# Substitutions in a nanobody against a Robiginitomaculum antarcticum protein

The target was an endonuclease domain-containing protein from Robiginitomaculum antarcticum.

Target sequence: MDRVSFARQLRKSQSDAETIFWQKIRSRRFCRLKFKRQVPIDKYIADFVCEHEKLIIELDGHQHNENIAYDDARTEIMQRYDYRIWRIRNEDIYDDVDQVLYDMKQFLGQK

Starting nanobody (VHH), numbered sequentially along the chain: DVQLVESGGGLVQPGGSLRLSCAASESISSFDNLAWYRQGPGEQRELVAVITDGDKTSYADSVKGRFTISRDNAKNMVYLLMSNLRPEDTAVYYCNRLWSGPWGQGTQVTVSS

Here is the predicted structure of the unmutated complex.
């Protein structure tokens, strides 16, 4: 399998929560903001990024544990690049993705 | 897991100030995304302020410039300083991790002349 085919396969294997969330925000569907997914930033691959808002959104599974070195590097990247990092639990997406979007809208300058 | 208990609400006149407190049952860290929410009568609960990694803060447009979220990790406390209060700020205020349930009882803020 070449690298292009492998990358496509990885995108197809995105979690159900990532798929649900992406369908709501892709193609400027949410507040006409441009989101990109699976964005490399230094050592990280961020789940979703909106450059206009300097916002990284990371979806978090129920089994996720982070070590201190990873969290320190993430904090340094946020400080260096002035990104906000918002974590959304997968359960929050499954329970009510529209409520998550409603809350986000309050912060992103929507009247 | 972590229980967060809100306090400091009350009746205040328009233009007034109030400081809400939130006590956590466990240690909170700089990596926790902590938030204040509010729910007015007959309205959906809405997110009003967030504090994230590196003490970066974000605010809903309706409260930007008037509310300040802060935390004291050594005391396991989260705060919301509310200034220049308006009648539309009347709500039950809740503290929680960002997008987490379950919810506590909240603390009532009433802004009335």
């Amino acid at each position: 399998m070449d690298r292009v085919s492998f990358a496509r396969q990885l995108r197809k294997s995105q979690s159900d929560a990532e798929t649900i969330f992406w369908q709501k925000i892709r193609s400027r569907r949410f507040c006409r903001l441009k989101f990109k997914r699976q964005v490399p930033i230094d050592k990280y691959i961020a789940d979703f990024v909106c450059e206009h808002e300097k916002l990284i959104i990371e979806l978090d599974g129920h089994q996720h544990n982070e070590n201190i070195a990873y969290d320190d590097a993430r904090t340094e990247i946020m400080q260096r690049y002035d990104y906000r990092i918002w974590r959304i639990r997968n359960e929050d997406i499954y329970d009510d993705v529209d409520q998550v979007l409603y809350d986000m809208k309050q912060f992103l300058g929507q009247k | 897991d972590v229980q967060l208990v809100e306090s400091g609400g009350g009746l205040v006149q328009p233009g007034g100030s109030l400081r809400l407190s939130c006590a956590a049952s466990e240690s909170i860290s700089s990596f926790d995304n902590l938030a204040w929410y509010r729910q007015g009568p007959g309205e959906q609960r809405e997110l009003v302020a967030v504090i994230t990694d590196g003490d970066k803060t974000s605010y809903a447009d309706s409260v930007k410039g008037r509310f300040t979220i802060s935390r004291d990790n050594a005391k396991n406390m989260v705060y919301l300083l509310m200034s220049n209060l308006r009648p539309e700020d009347t709500a039950v205020y809740y503290c929680n991790r960002l997008w987490s349930g379950p919810w506590g009882q909240g603390t009532q803020v009433t802004v009335s002349s």

All structures here were modelled, and every effect on binding is a computed prediction rather than a measurement.

## 1. F31Y+D53S

The first variant added a hydroxyl to the binder's CDR1 ring at position 31 and replaced the CDR2 aspartate at 53 with serine. Neither original residue had assignable contacts, because the starting nanobody could not be placed reliably on the target.

The variant underperformed in silico, so the starting sequence remained the working design. Its placement was also uncertain, leaving no structural explanation.

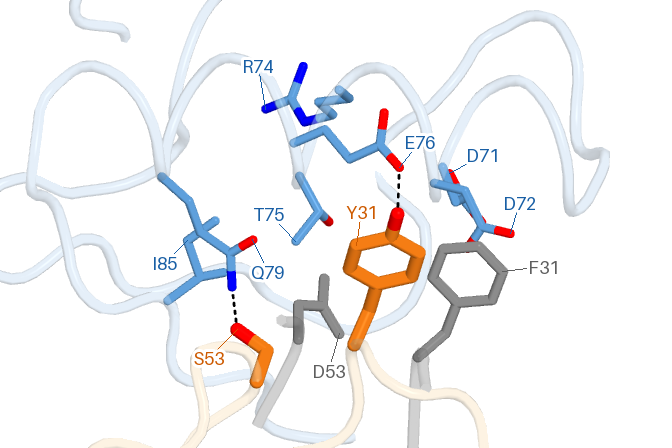
F31Y+D53S, with old side chains in gray, new ones in orange and target residues, including D71, D72, T75 and I85, in blue. The close-ups each come from a single predicted structure, whose polar contacts are dashed; some don't hold up in repeat predictions, and the text doesn't count them.

## 2. W99S

A small, polar serine replaced the bulky CDR3 tryptophan, whose partners on the target were unknown.

Predicted affinity was essentially unchanged, and the substitution was not kept. No dependable binding mode emerged, though the result suggested that the indole ring contributed little in this background.

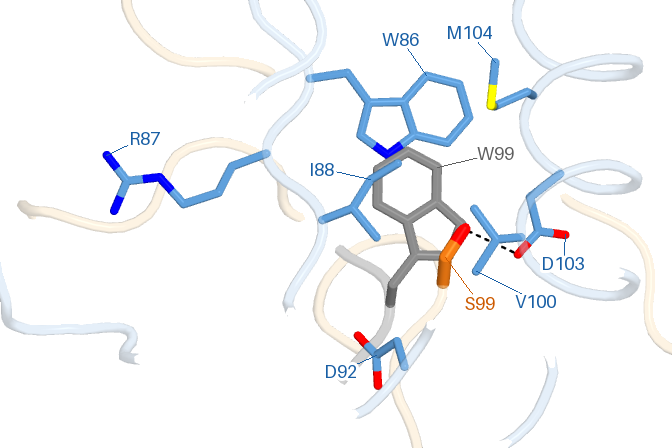
W99S with target residues including W86, V100 and D103.

## 3. S100E

This substitution put a negative charge into CDR3 in place of S100, which had no established contacts.

It was predicted to destabilize the complex and was discarded. With the nanobody's orientation still unresolved, the loss could not be traced to a particular target residue.

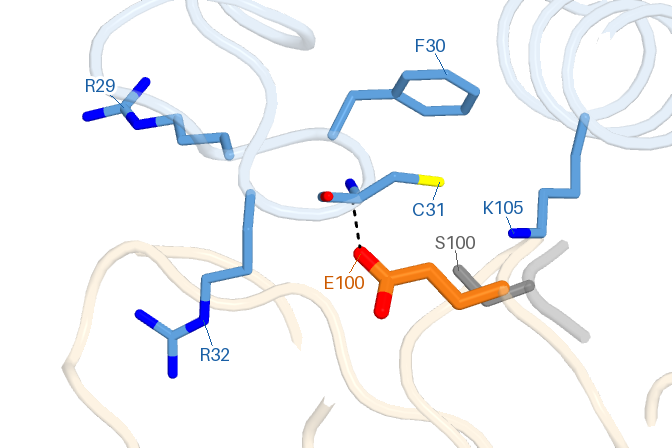
S100E, with the old binder laid onto the new pose near target R29, F30, R32 and K105.

## 4. F31Y+S58N

The CDR1 tyrosine was paired with a serine-to-asparagine change in CDR2. What F31 and S58 touched in the working design could not be determined.

Predicted affinity was lower, and neither substitution was retained. Both variants containing F31Y had now lost ground, but each carried a second change and lacked a trustworthy pose, so the tyrosine could not be singled out.

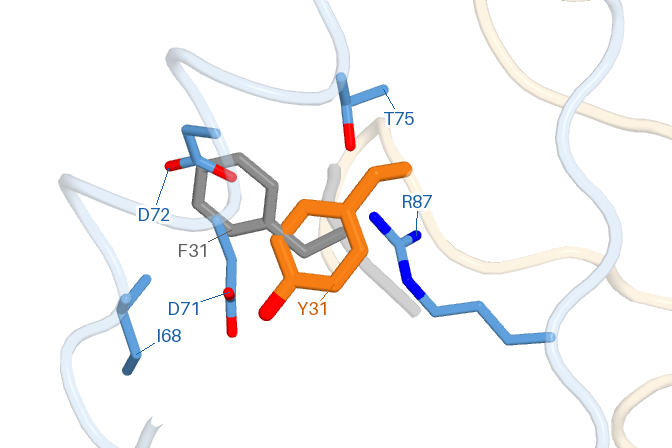
F31Y with target I68, D71, D72, T75 and R87.

## 5. S58N+S100G

Here the CDR2 asparagine came with a CDR3 glycine, which removed a side chain and allowed more backbone freedom. Neither serine had a defined partner.

The variant performed on a par with the working design in silico and was set aside. Its binding geometry stayed uncertain, and the substitutions could have been individually neutral or mutually offsetting.

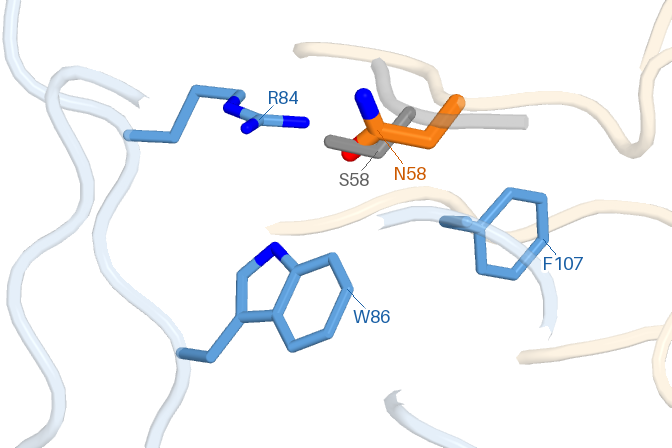
S58N with target R84, W86 and F107.

## 6. W99R+S100K

Two long, positively charged side chains replaced W99 and S100 in CDR3, where contacts were still undefined.

The pair underperformed in silico and was dropped. Adding positive charge at these positions did not settle the nanobody on the target, and the model offered no reason for the decline.

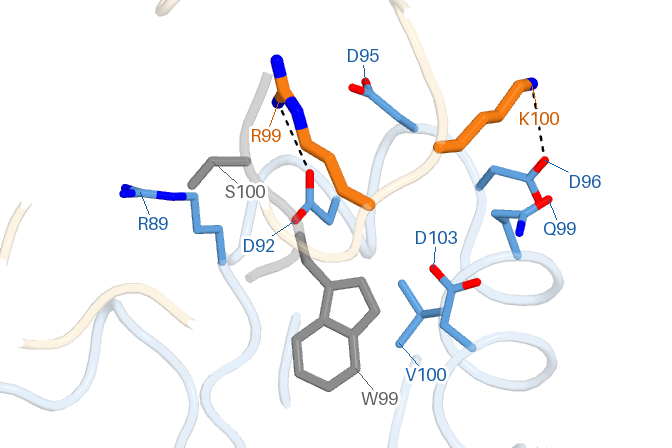
W99R+S100K with target residues including R89, D92, D96 and D103.

## 7. W99L+S100Y

The same two CDR3 residues, still without known partners, became an aliphatic leucine and an aromatic tyrosine.

Predicted affinity fell, leaving the starting sequence as the working design. The pose was again too doubtful to interpret.

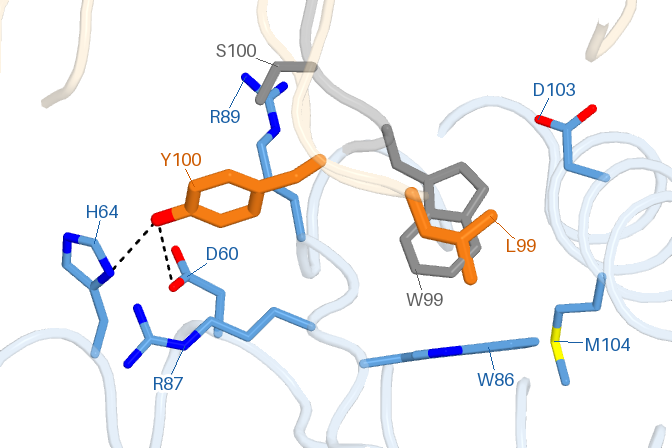
W99L+S100Y with target residues including W86, R87, R89 and D103.

## 8. W99S+G101R

Serine at binder position 99 was combined with arginine in place of the CDR3 glycine at 101. No contacts could be assigned to either old residue.

This variant outperformed the starting sequence in silico and became the working design. The nanobody now adopted a well-defined pose, with its S99 resting against target V100 and hydrogen bonding to target D103, and its R101 forming a salt bridge with target D96.

Since W99S alone had been neutral, the arginine probably made the difference by anchoring CDR3 to an acidic patch. Whether it also needed the smaller residue at 99 was not tested.

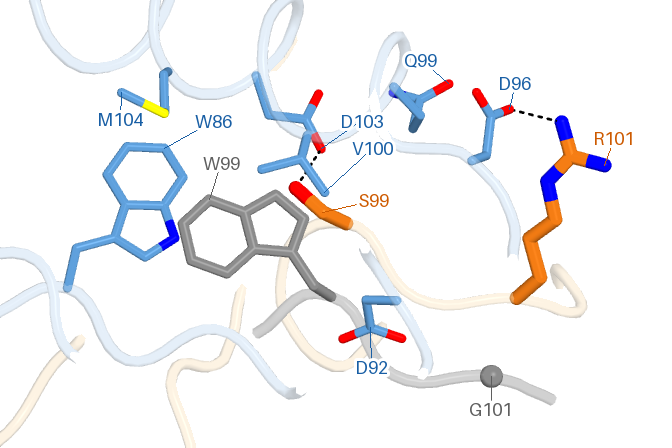
W99S+G101R with target residues including D96, V100 and D103.

## 9. L98F+S100G

In CDR3, phenylalanine replaced L98, which lay against target W86 and D103. Glycine replaced S100, which hydrogen bonded to target R89 and D92.

The modelled interface deteriorated, and the variant was not carried forward. The nanobody no longer had a reliable placement. Lost serine hydrogen bonds, a looser loop or the larger ring could each have contributed.

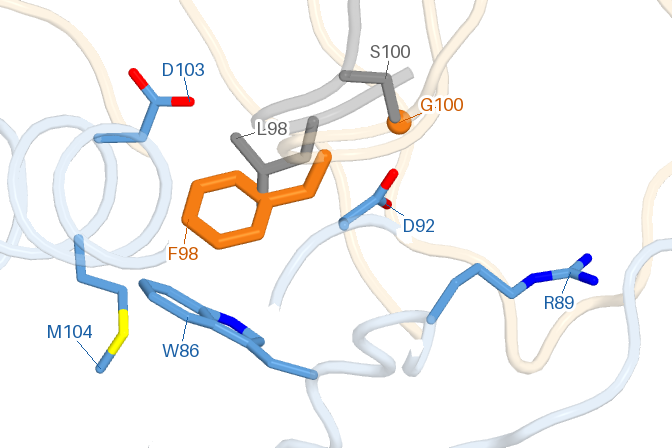
L98F+S100G with target W86, R89, D92, D103 and M104.

## 10. N33T+T52G

Threonine replaced CDR1 residue N33, which hydrogen bonded to the backbone of target R87. In CDR2, glycine replaced T52, which only grazed target I85.

Predicted affinity was far higher, and both substitutions entered the working design. Binder T33 kept the backbone hydrogen bond and also packed against target W86 and R87, while G52 remained in marginal contact with I85. Elsewhere, binder V50 and D53 gained packing against target W86 and I85, respectively, and framework Q44 gained a hydrogen bond to target Y102.

Threonine offers both a hydroxyl and a methyl group, which plausibly suited a strand presenting backbone polar groups beside a tryptophan. Glycine may have let CDR2 settle closer. Neither substitution was tested alone, so the gain belonged to the pair.

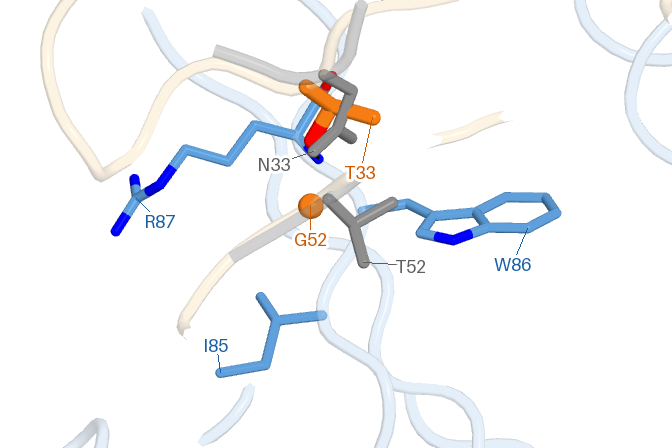
N33T+T52G with target I85, W86 and R87.

## 11. S30R

Arginine replaced S30, a CDR1 residue that made no persistent contact with the target.

The substitution was predicted to stabilize the complex and was carried forward. Binder R30 formed a salt bridge with D72 on a target helix, although binder S100 lost its hydrogen bond to target R89. The long, positive side chain apparently reached a carboxylate that serine could not, and this seemed to outweigh the lost bond.

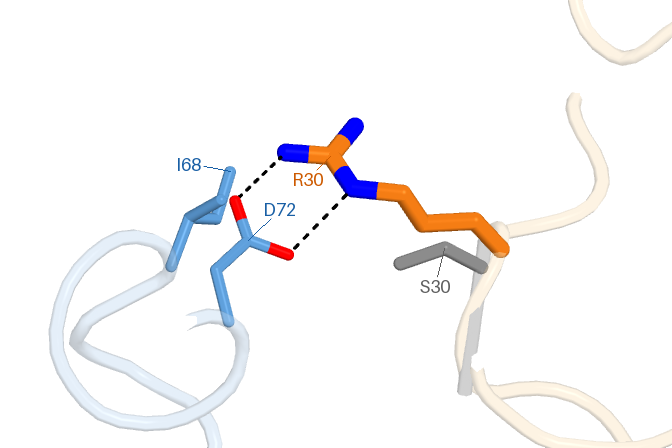
S30R with target I68 and D72.

## 12. R30Y+L98I

Tyrosine replaced binder R30, the salt-bridge partner of target D72. In CDR3, isoleucine replaced L98, which leaned on target W86.

Against the working design, this variant underperformed in silico and was rejected. Binder Y30 merely brushed target D71, and the neighbouring F31 lost its packing against target I68, D71 and D72. Binder I98 still met W86, and binder R97 gained packing against target R89. The lost contacts clustered in CDR1, pointing to a weaker hold on the helix, though a cost from isoleucine could not be excluded.

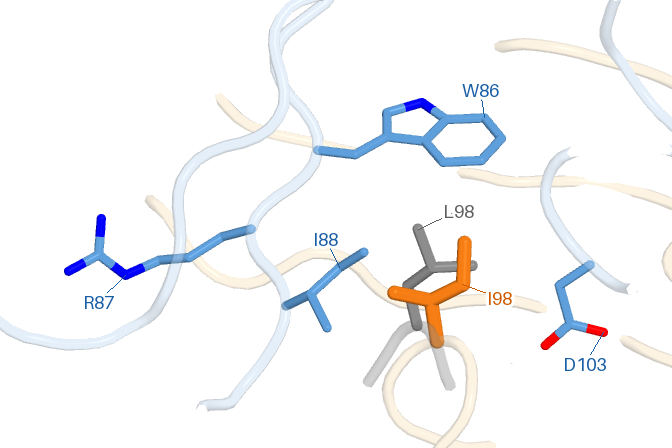
L98I with target W86, R87, I88 and D103.

## 13. F31Y

The CDR1 tyrosine was now tested alone. Binder F31 sat against target I68, D71, D72 and R87, and its backbone hydrogen bonded to R87.

Predicted affinity stayed about level, so phenylalanine was retained. Y31 preserved the packing against D71 and R87 and the backbone bond to R87. It added hydrogen bonds to the backbone of target I68 and D72 and to the D72 side chain. These bonds may only have repaid the reduced packing and the cost of stripping water from the hydroxyl.

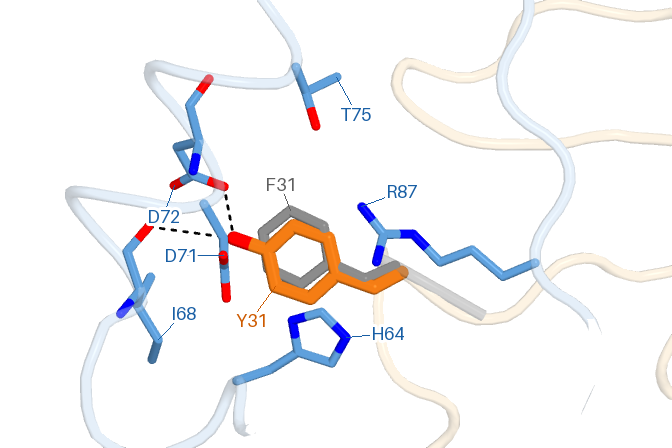
F31Y with target residues including I68, D71, D72 and R87.

## 14. S58G

This substitution removed the side chain of CDR2 residue S58, which hydrogen bonded to target R84 and packed against target F107.

The modelled interface deteriorated sharply, and serine stayed. G58 lost the hydrogen bond and kept only a glancing contact with F107. Binder T33 and D53 also stopped packing against target R87, and binder K56 lost its salt bridge to target D82. The small serine therefore seemed to help position a much wider surface, perhaps through its own contacts and a backbone less flexible than glycine's.

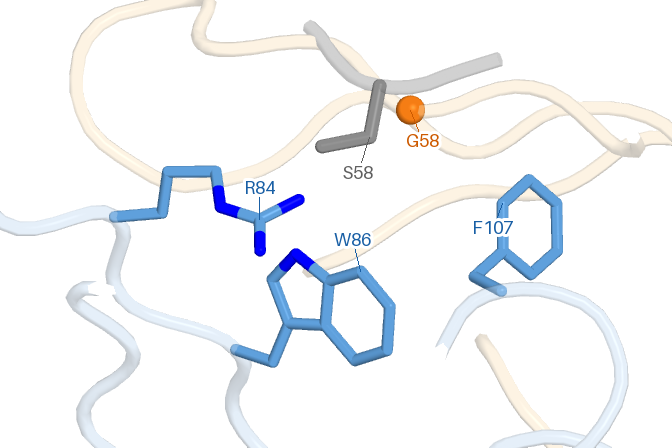
S58G with target R84, W86 and F107.

## 15. D53Y+L98K

Tyrosine replaced D53 in CDR2, and lysine replaced L98 in CDR3. D53 had formed a salt bridge with target R87, hydrogen bonded to target T75 and, through its backbone, to target Q79. It also packed against the target's T75, I85 and R87, while L98 rested on target W86.

Predicted affinity was far lower, and the working design was unchanged. The variant had no credible pose from which to read contacts. It probably suffered from losing a well-connected carboxylate, from placing a charge at a hydrophobic contact, or from both.

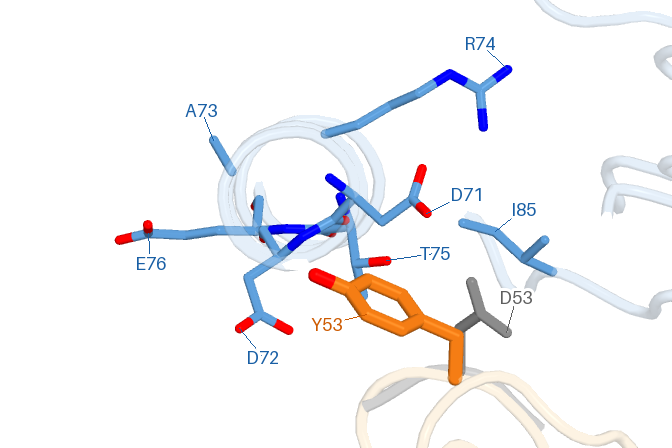
D53Y, with the variant laid onto the earlier design's pose near target residues including D71, T75 and I85.

## 16. S58E+L98F

Glutamate replaced CDR2 residue S58, which contacted target R84 and F107. Phenylalanine replaced CDR3 residue L98 beside target W86.

Together they were predicted to destabilize the complex, and neither was adopted. Binder E58 nevertheless formed a salt bridge with target R84, hydrogen bonded to W86 and packed against both of them and F107. Binder F98 reached target W86, I88, D103 and M104.

Meanwhile, binder T33 and D53 lost their packing against target R87, as did binder V50 against W86. The larger side chains may have gained local contacts at the expense of the close fit along the target strand.

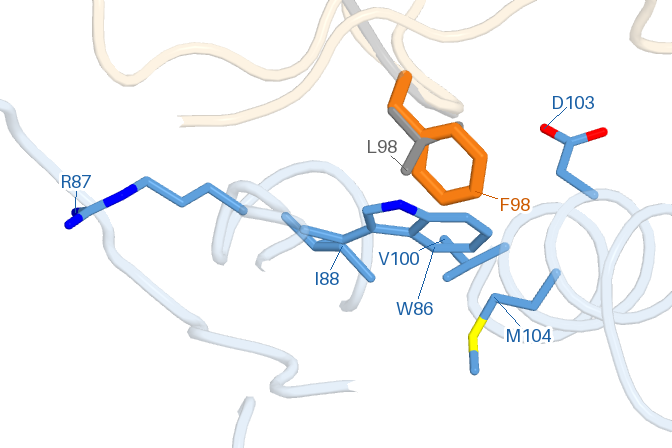
L98F with target residues including W86, I88, D103 and M104.

## The final design and what the predictions favored

The best design was variant 11, which carried S30R+N33T+T52G+W99S+G101R. It far outperformed the starting nanobody in silico and had a confidently modelled interface.

Final sequence: DVQLVESGGGLVQPGGSLRLSCAASESISRFDTLAWYRQGPGEQRELVAVIGDGDKTSYADSVKGRFTISRDNAKNMVYLLMSNLRPEDTAVYYCNRLSSRPWGQGTQVTVSS

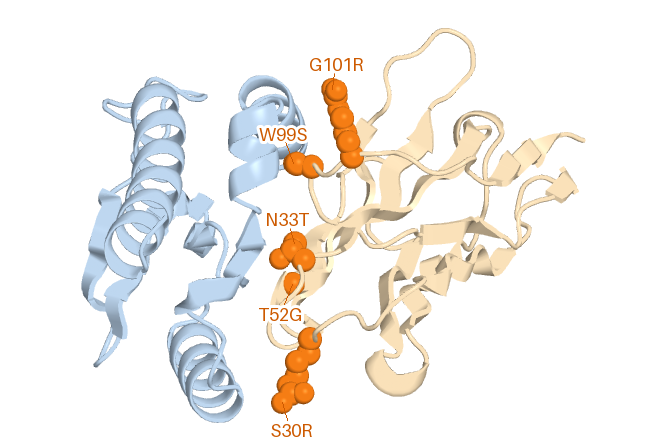
The whole final complex, with the target in pale blue, the binder in pale orange and the side chains that differ from the start as orange spheres.

At the centre of the site, the predictions favored compact side chains along the target strand from R84 to I88. Binder T33 combined packing with a hydrogen bond to the strand's backbone, and had arrived together with glycine at 52. Binder D53 paired with target R87, and S58 hydrogen bonded to target R84. The binder's aliphatic L47, V50, A60 and L98 covered the aromatic surface formed by target W86 and F107.

Around this centre, they favored positive side chains within reach of specific acids: binder R30 with target D72, R101 with target D96 and the original K56 with target D82. Small polar residues at binder positions 99 and 100 supplied hydrogen bonds to target D103 and D92. An aromatic ring at binder position 31 lay against the helix, where tyrosine offered no predicted advantage over phenylalanine. Framework D1, Y37 and Q44 added polar contacts but were never varied.

The predictions weighed most heavily against glycine at 58 and the D53Y+L98K pair. They also disfavored enlarging 58 and 98 together, and the pair that removed R30. Every variant that replaced L98 underperformed in silico, though always alongside another substitution. Extra contacts at one position were a poor guide to predicted affinity when packing was lost elsewhere.